User: The target is a PqqD family protein from Actinomycetes.

Target sequence: MTIEQAPVRTVYALEPDVRIRPLPEWAGALVYTPHSPDLHYLNTTAWTVLELCPGRTRDELAEAFVEFVGDTGVEPEQARELLADTVATLRKQHIIAETG

Starting antibody Fv, numbered sequentially along each chain: VH: DVKLVESGGGLVKLGGSLKLSCAASGFTFSSSTMSWVRQTPEKRLELVAVISTASLWTYYPDTVKGRFTISRDNAQNTLYLQMSSLKSEDTALYYCARASIKSLYAMDYWGQGTTLTVSS VL: DVVMTQTPLSLPVSLGDQASISCRSSQSLLTDDGFTFLHWYLQKPGQSPKLLIYKVSKRFSGVPDRFSGSGSGTDFTLKISRVEAEDLGVYFCSQSMSGSPTFGGGTKLEIK

Model: The structures and binding changes are computed for each variant, not measured.

User: Is complex formation favoured or disfavoured by VL T31F with VL F35L?

Model: Strongly disfavoured, in the prediction. In CDR-L1, Phe31 touches the same target residues as threonine, while Leu35 keeps target Phe68 and gains Val69 but loses Thr44 and Thr72. VH Lys102 also loses its salt bridge to target Glu67. Either replacement could be responsible.

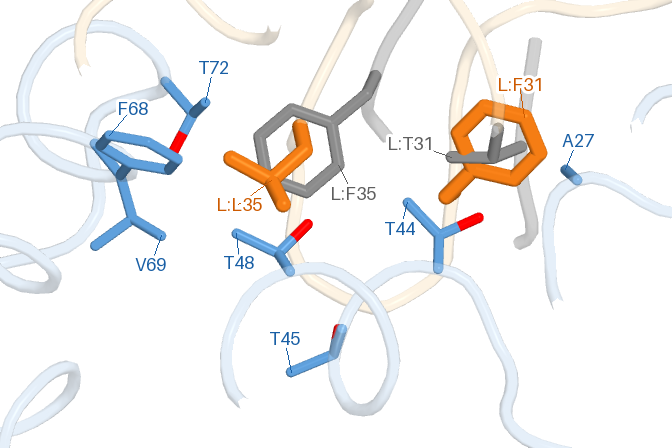
VL F35L and T31F near target Ala27, Thr44 and Phe68, with old side chains gray, new ones orange and target residues blue. Only one of the repeated predictions is pictured each time, with dashes for its possible hydrogen bonds; some don't hold up in repeat predictions, and the text doesn't count them.

User: Do VH Y105W and VL S98H loosen the hold on the target?

Model: Yes, the predicted hold is reduced. Trp105 in CDR-H3 trades a hydrogen bond to target Glu51 for packing against Trp47. His98 in CDR-L3 loses serine's hydrogen bonds to the target backbone at Leu23 and Gly28. The added bulk apparently fails to compensate.

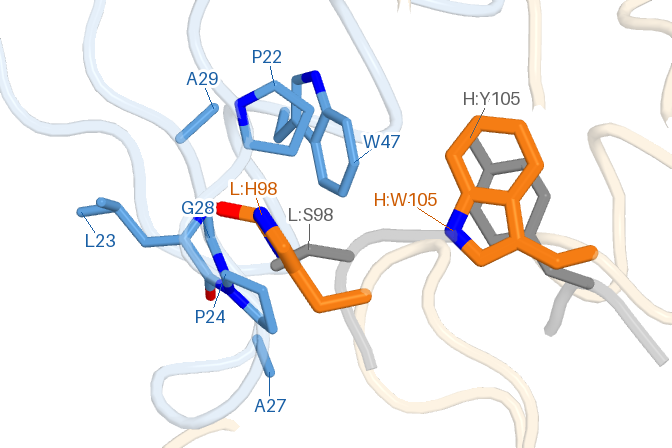
VL S98H and VH Y105W beside target Leu23, Gly28 and Trp47.

User: What happens to binding with VH T53R and VL F35W?

Model: It is predicted to improve, and this becomes the parent sequence. Thr53 in CDR-H2 had no lasting contact, whereas arginine hydrogen-bonds to the backbone of target Glu51 and Pro54. Trp35 keeps phenylalanine's packing, adds target Val69 and hydrogen-bonds to Thr45. Both plausibly contribute.

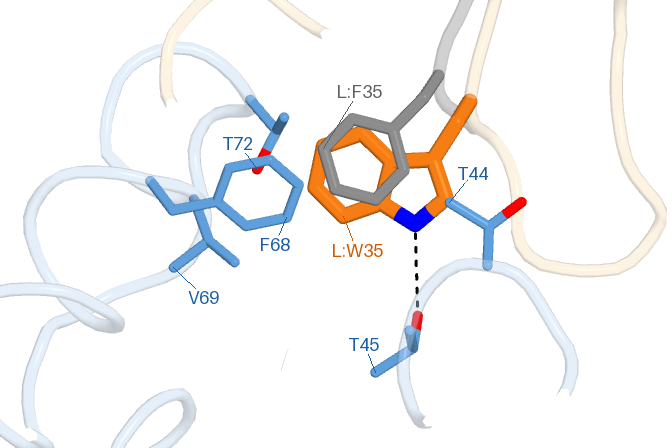
VL F35W among target Thr44, Thr45, Phe68, Val69 and Thr72.

User: Is a variant with VH L104S, VL Q27R and VL T31S worth synthesizing for tighter binding?

Model: No, it is expected to bind worse. In CDR-L1, Arg27 preserves the contacts with target Glu25, and position 31 stays marginal. The likeliest cost is in CDR-H3, where small, polar Ser104 gives up most of leucine's packing against target Phe68.

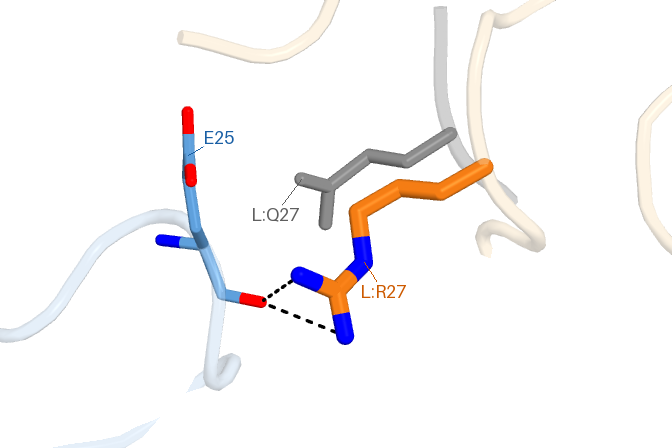
VL Q27R beside target Glu25.

User: Should VH W57I with VL T31L be avoided?

Model: Yes, predicted binding drops sharply, and no reliable complex emerges. VL Thr31 only grazed the target, but Trp57 in CDR-H2 covered target Ile20, Pro22 and Trp47 and hydrogen-bonded to Glu51. Isoleucine offers neither the ring nor its donor, making it the main suspect.

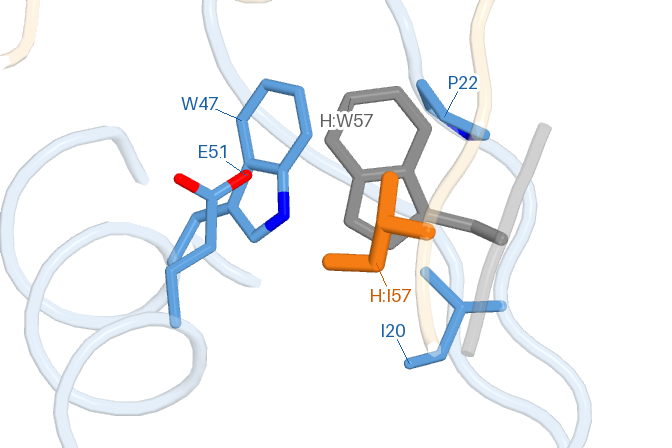
VH W57I with target Ile20, Pro22, Trp47 and Glu51.

User: Would the binder bind better or worse after VL S98Y?

Model: Worse, by the prediction. Tyrosine gives up serine's backbone bonds to target Leu23 and Gly28 for new bonds to Ala27 and Thr44, while VL Asp1 and Gln27 lose target Glu25. Despite wider packing, a large ring here may displace the neighbouring loops.

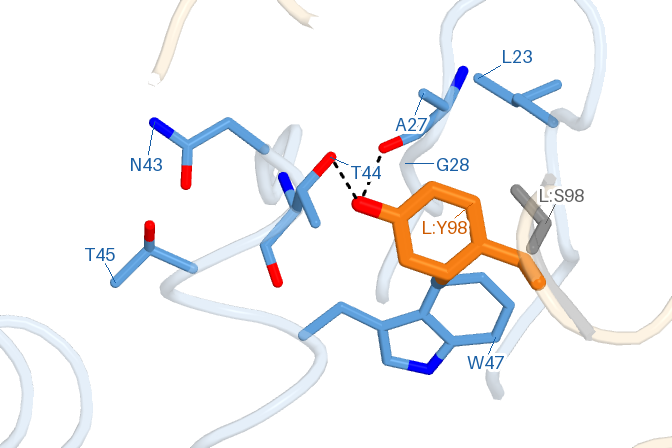
VL S98Y near target Leu23, Ala27, Gly28 and Thr44.

User: Does VH A54L favour or disfavour the complex?

Model: It favours it in the prediction, and joins the parent sequence. This CDR-H2 alanine scarcely reached target Pro54. Leucine rests against it, as VH Leu56 now does too, suggesting that the proline ring rewards nonpolar cover.

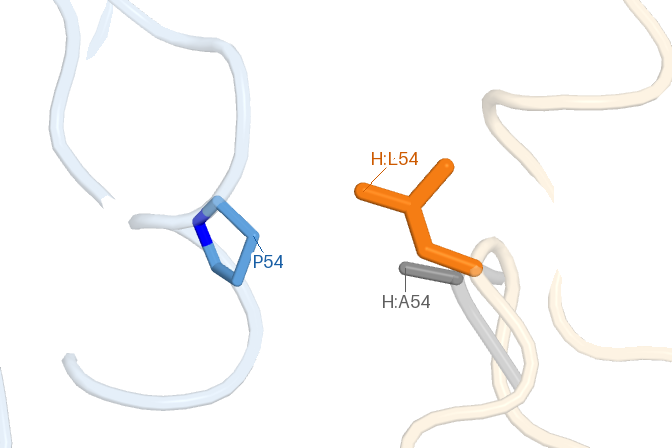
VH A54L beside target Pro54.

User: Do VL K58N, S98G and S100R together weaken the hold?

Model: No, the modelled hold becomes firmer, and all three enter the parent sequence. Asn58 in CDR-L2 still touches target Asp71. In CDR-L3, Gly98 sheds serine's hydrogen bonds, while Arg100 keeps target Pro24 and bonds to the Pro22 backbone, despite nearby Arg21. Glycine may make room for arginine, but their effects cannot be separated.

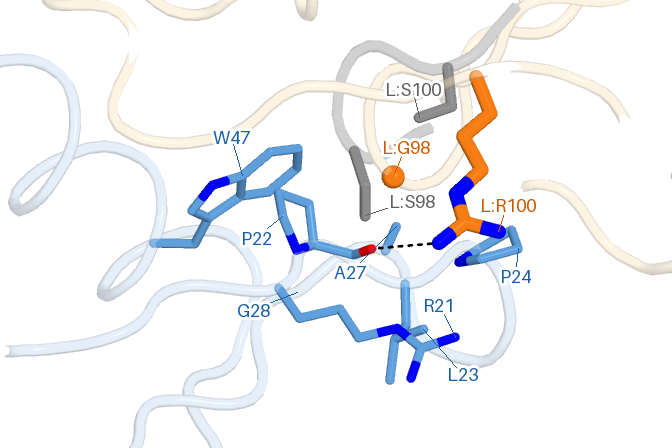
VL S98G and S100R along target Arg21, Pro22, Leu23 and Pro24.

User: What happens if we go with VL Y54A, M97I and R100L?

Model: Predicted binding gets much weaker. Framework Ala54 loses tyrosine's faint contact with target Asp71, and Ile97 in CDR-L3 packs where methionine did. Leu100 still meets target Pro24 but cannot hydrogen-bond to the Pro22 backbone, a plausible part of the cost.

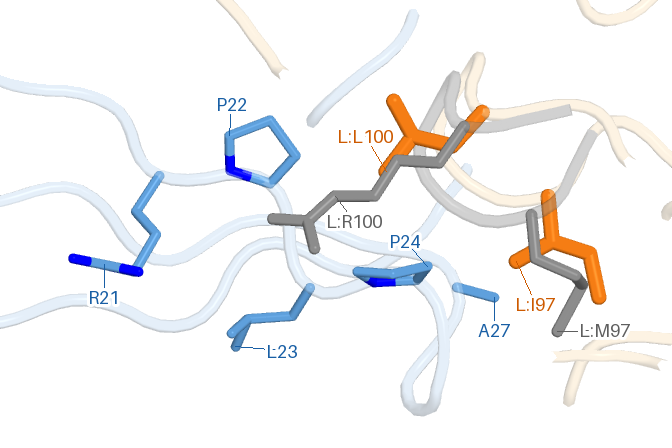
VL M97I and R100L near target Pro22, Pro24 and Ala27.

User: For tighter binding, is VH R53K with VL Y54F and M97E worth making?

Model: No, it is predicted to bind far worse. Lys53 keeps the backbone bond to target Glu51 but loses those to Leu52 and Pro54, so charge alone seems a poor substitute for arginine. Charged Glu97 largely abandons nonpolar target Pro24 and Ala27, while Phe54 changes little.

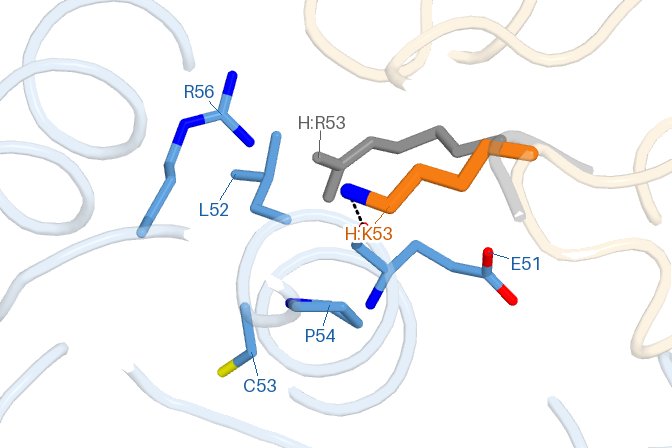
VH R53K beside target Glu51, Leu52, Pro54 and Arg56.

User: Should I avoid combining VL D33S, K55N and G98R?

Model: Yes, predicted binding falls steeply, with no dependable binding arrangement. Asp33 in CDR-L1 hydrogen-bonded to target Asn43, Thr44 and Thr45, and Lys55 in CDR-L2 paired with target Asp71. Both charges disappear, and Arg98 may crowd the space glycine left.

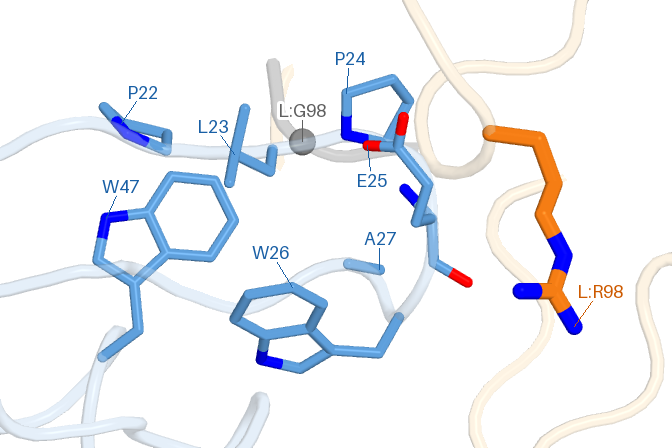
VL G98R, overlaid on the parent's pose, near target Pro22, Pro24 and Trp47.

User: Is binding better or worse after VH L104I?

Model: Much worse, as modelled. Isoleucine keeps target Phe68 and adds Thr48, but VH Ile101 loses target Glu51 and VH Tyr105 loses Trp47. Branching closer to the backbone may shift CDR-H3, so shape seems to matter as well as hydrophobicity.

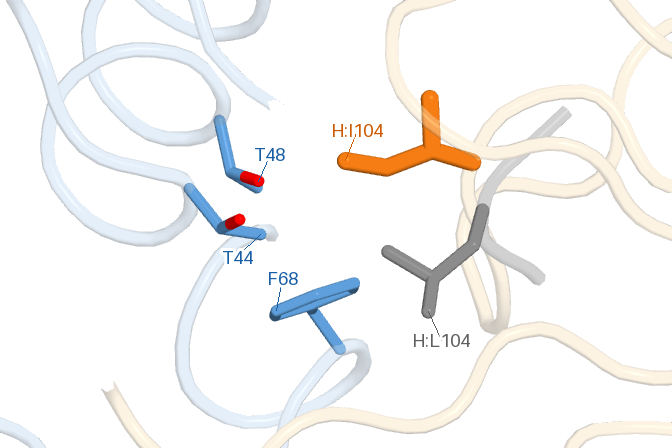
VH L104I near target Thr48 and Phe68.

User: Is the complex favoured or disfavoured by VH R53F, VH W57L and VL D33R?

Model: Heavily disfavoured, with no trustworthy predicted pose. These replacements remove Arg53's bonds to the target backbone and Trp57's ring against target Ile20 and Pro22, and reverse the charge facing target Asn43 to Thr45. Any of them could be decisive.

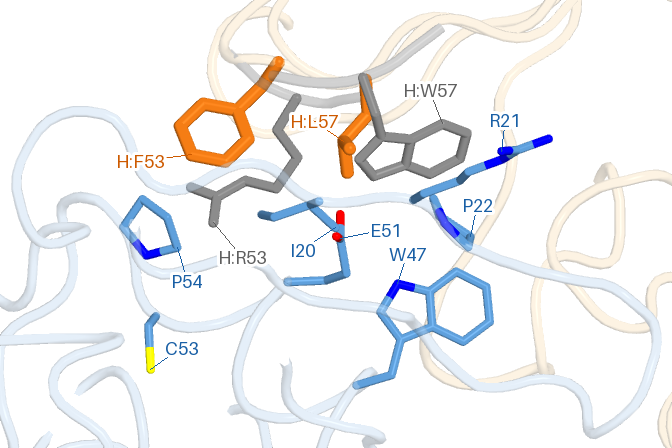
VH R53F and W57L, overlaid on the parent's pose, near target Ile20, Pro22, Glu51 and Pro54.

User: Does VH I101A reduce the hold on the target?

Model: Yes, the computed hold is greatly reduced. This CDR-H3 isoleucine lay against Glu51 and Leu52 on a target helix. Alanine only brushes target Glu67 and Phe68, and VH Lys102 loses its Glu67 salt bridge. The larger side chain probably seats the loop.

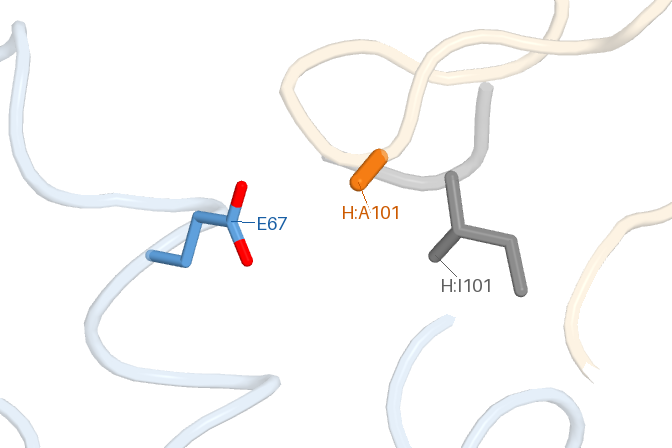
VH I101A near target Glu67, with the old binder overlaid on the new pose.

User: What do VH T33D and VL D33L do to binding?

Model: Predicted binding becomes far weaker. VL Leu33 touches target Thr45 but loses all of aspartate's hydrogen bonds. In CDR-H1, where threonine hardly met target Glu51, VH Asp33 brings a like charge close. Both changes probably hurt.

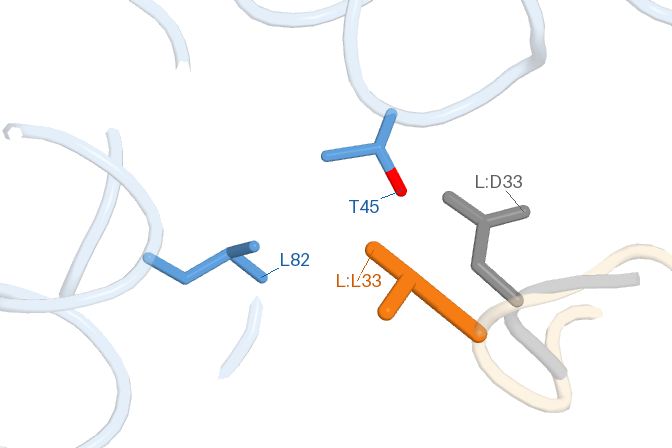
VL D33L near target Thr45 and Leu82, with the old binder overlaid on the new pose.

User: Is VH S31R with VH L56Q worth synthesizing?

Model: Probably not; predicted binding is about unchanged, so the parent sequence stays. Arg31 in CDR-H1, replacing a peripheral serine, forms a salt bridge with target Glu60 but approaches Arg9 and Arg56, so attraction and repulsion may cancel. Gln56 in CDR-H2 keeps target Leu14 and adds Ile20.

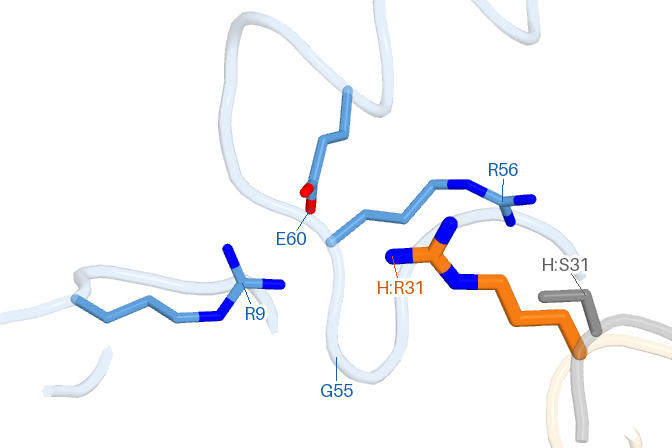
VH S31R among target Arg9, Arg56 and Glu60.

User: Should VH R53M, VH Y105D and VL Q27F be avoided together?

Model: Yes, predicted binding drops. Met53 touches target Glu51 without arginine's backbone bonds. Asp105 gives up packing on target Trp47 and puts negative charge near Glu51. Phe27 exchanges a backbone bond to target Pro24 for contact with Glu25. The blame cannot be divided.

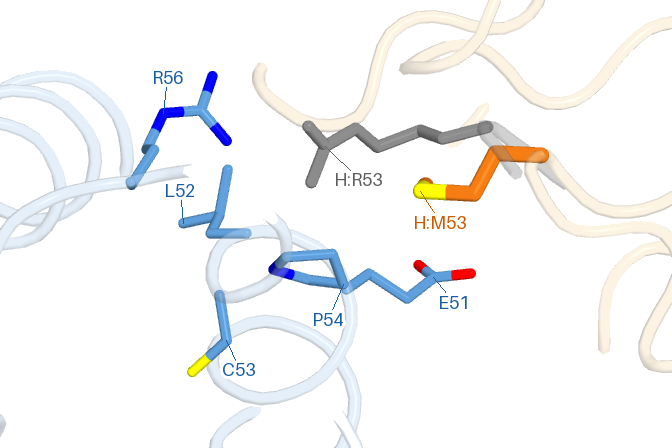
VH R53M beside target Glu51, Leu52 and Pro54.

User: Which design comes out best, and what does this target want?

Model: The best carries VH T53R and A54L with VL F35W, K58N, S98G and S100R. It is predicted to bind far better than the start, with a confidently modelled interface.

Its sequence: VH: DVKLVESGGGLVKLGGSLKLSCAASGFTFSSSTMSWVRQTPEKRLELVAVISRLSLWTYYPDTVKGRFTISRDNAQNTLYLQMSSLKSEDTALYYCARASIKSLYAMDYWGQGTTLTVSS VL: DVVMTQTPLSLPVSLGDQASISCRSSQSLLTDDGWTFLHWYLQKPGQSPKLLIYKVSNRFSGVPDRFSGSGSGTDFTLKISRVEAEDLGVYFCSQSMGGRPTFGGGTKLEIK

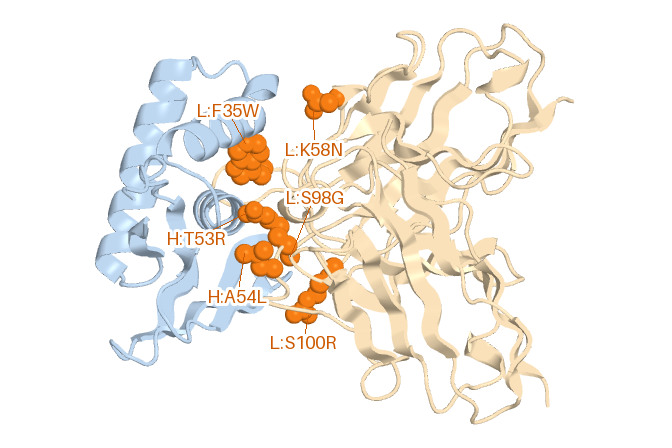
The whole final complex, with the target pale blue, the binder pale orange and side chains that differ from the start as orange spheres.

The predictions favour well-fitted nonpolar side chains: VH Leu54 on target Pro54, VH Ile101 on Glu51 and Leu52, and VH Leu104 on Phe68. These have the clearest support, from single replacements. Grouped replacements point to large rings at VH Trp57, over target Ile20 and Pro22, and VL Trp35, between target Thr44 and Phe68.

They also favour hydrogen bonding from VH Arg53 and VL Arg100 to the target backbone, and from VL Asp33 to target Asn43 through Thr45. VH Lys102 and VL Lys55 supply salt bridges to target Glu67 and Asp71.

They argue against bulk at VL 98, alanine at VH 101, isoleucine at VH 104 and, less certainly, acidic side chains near target Glu51.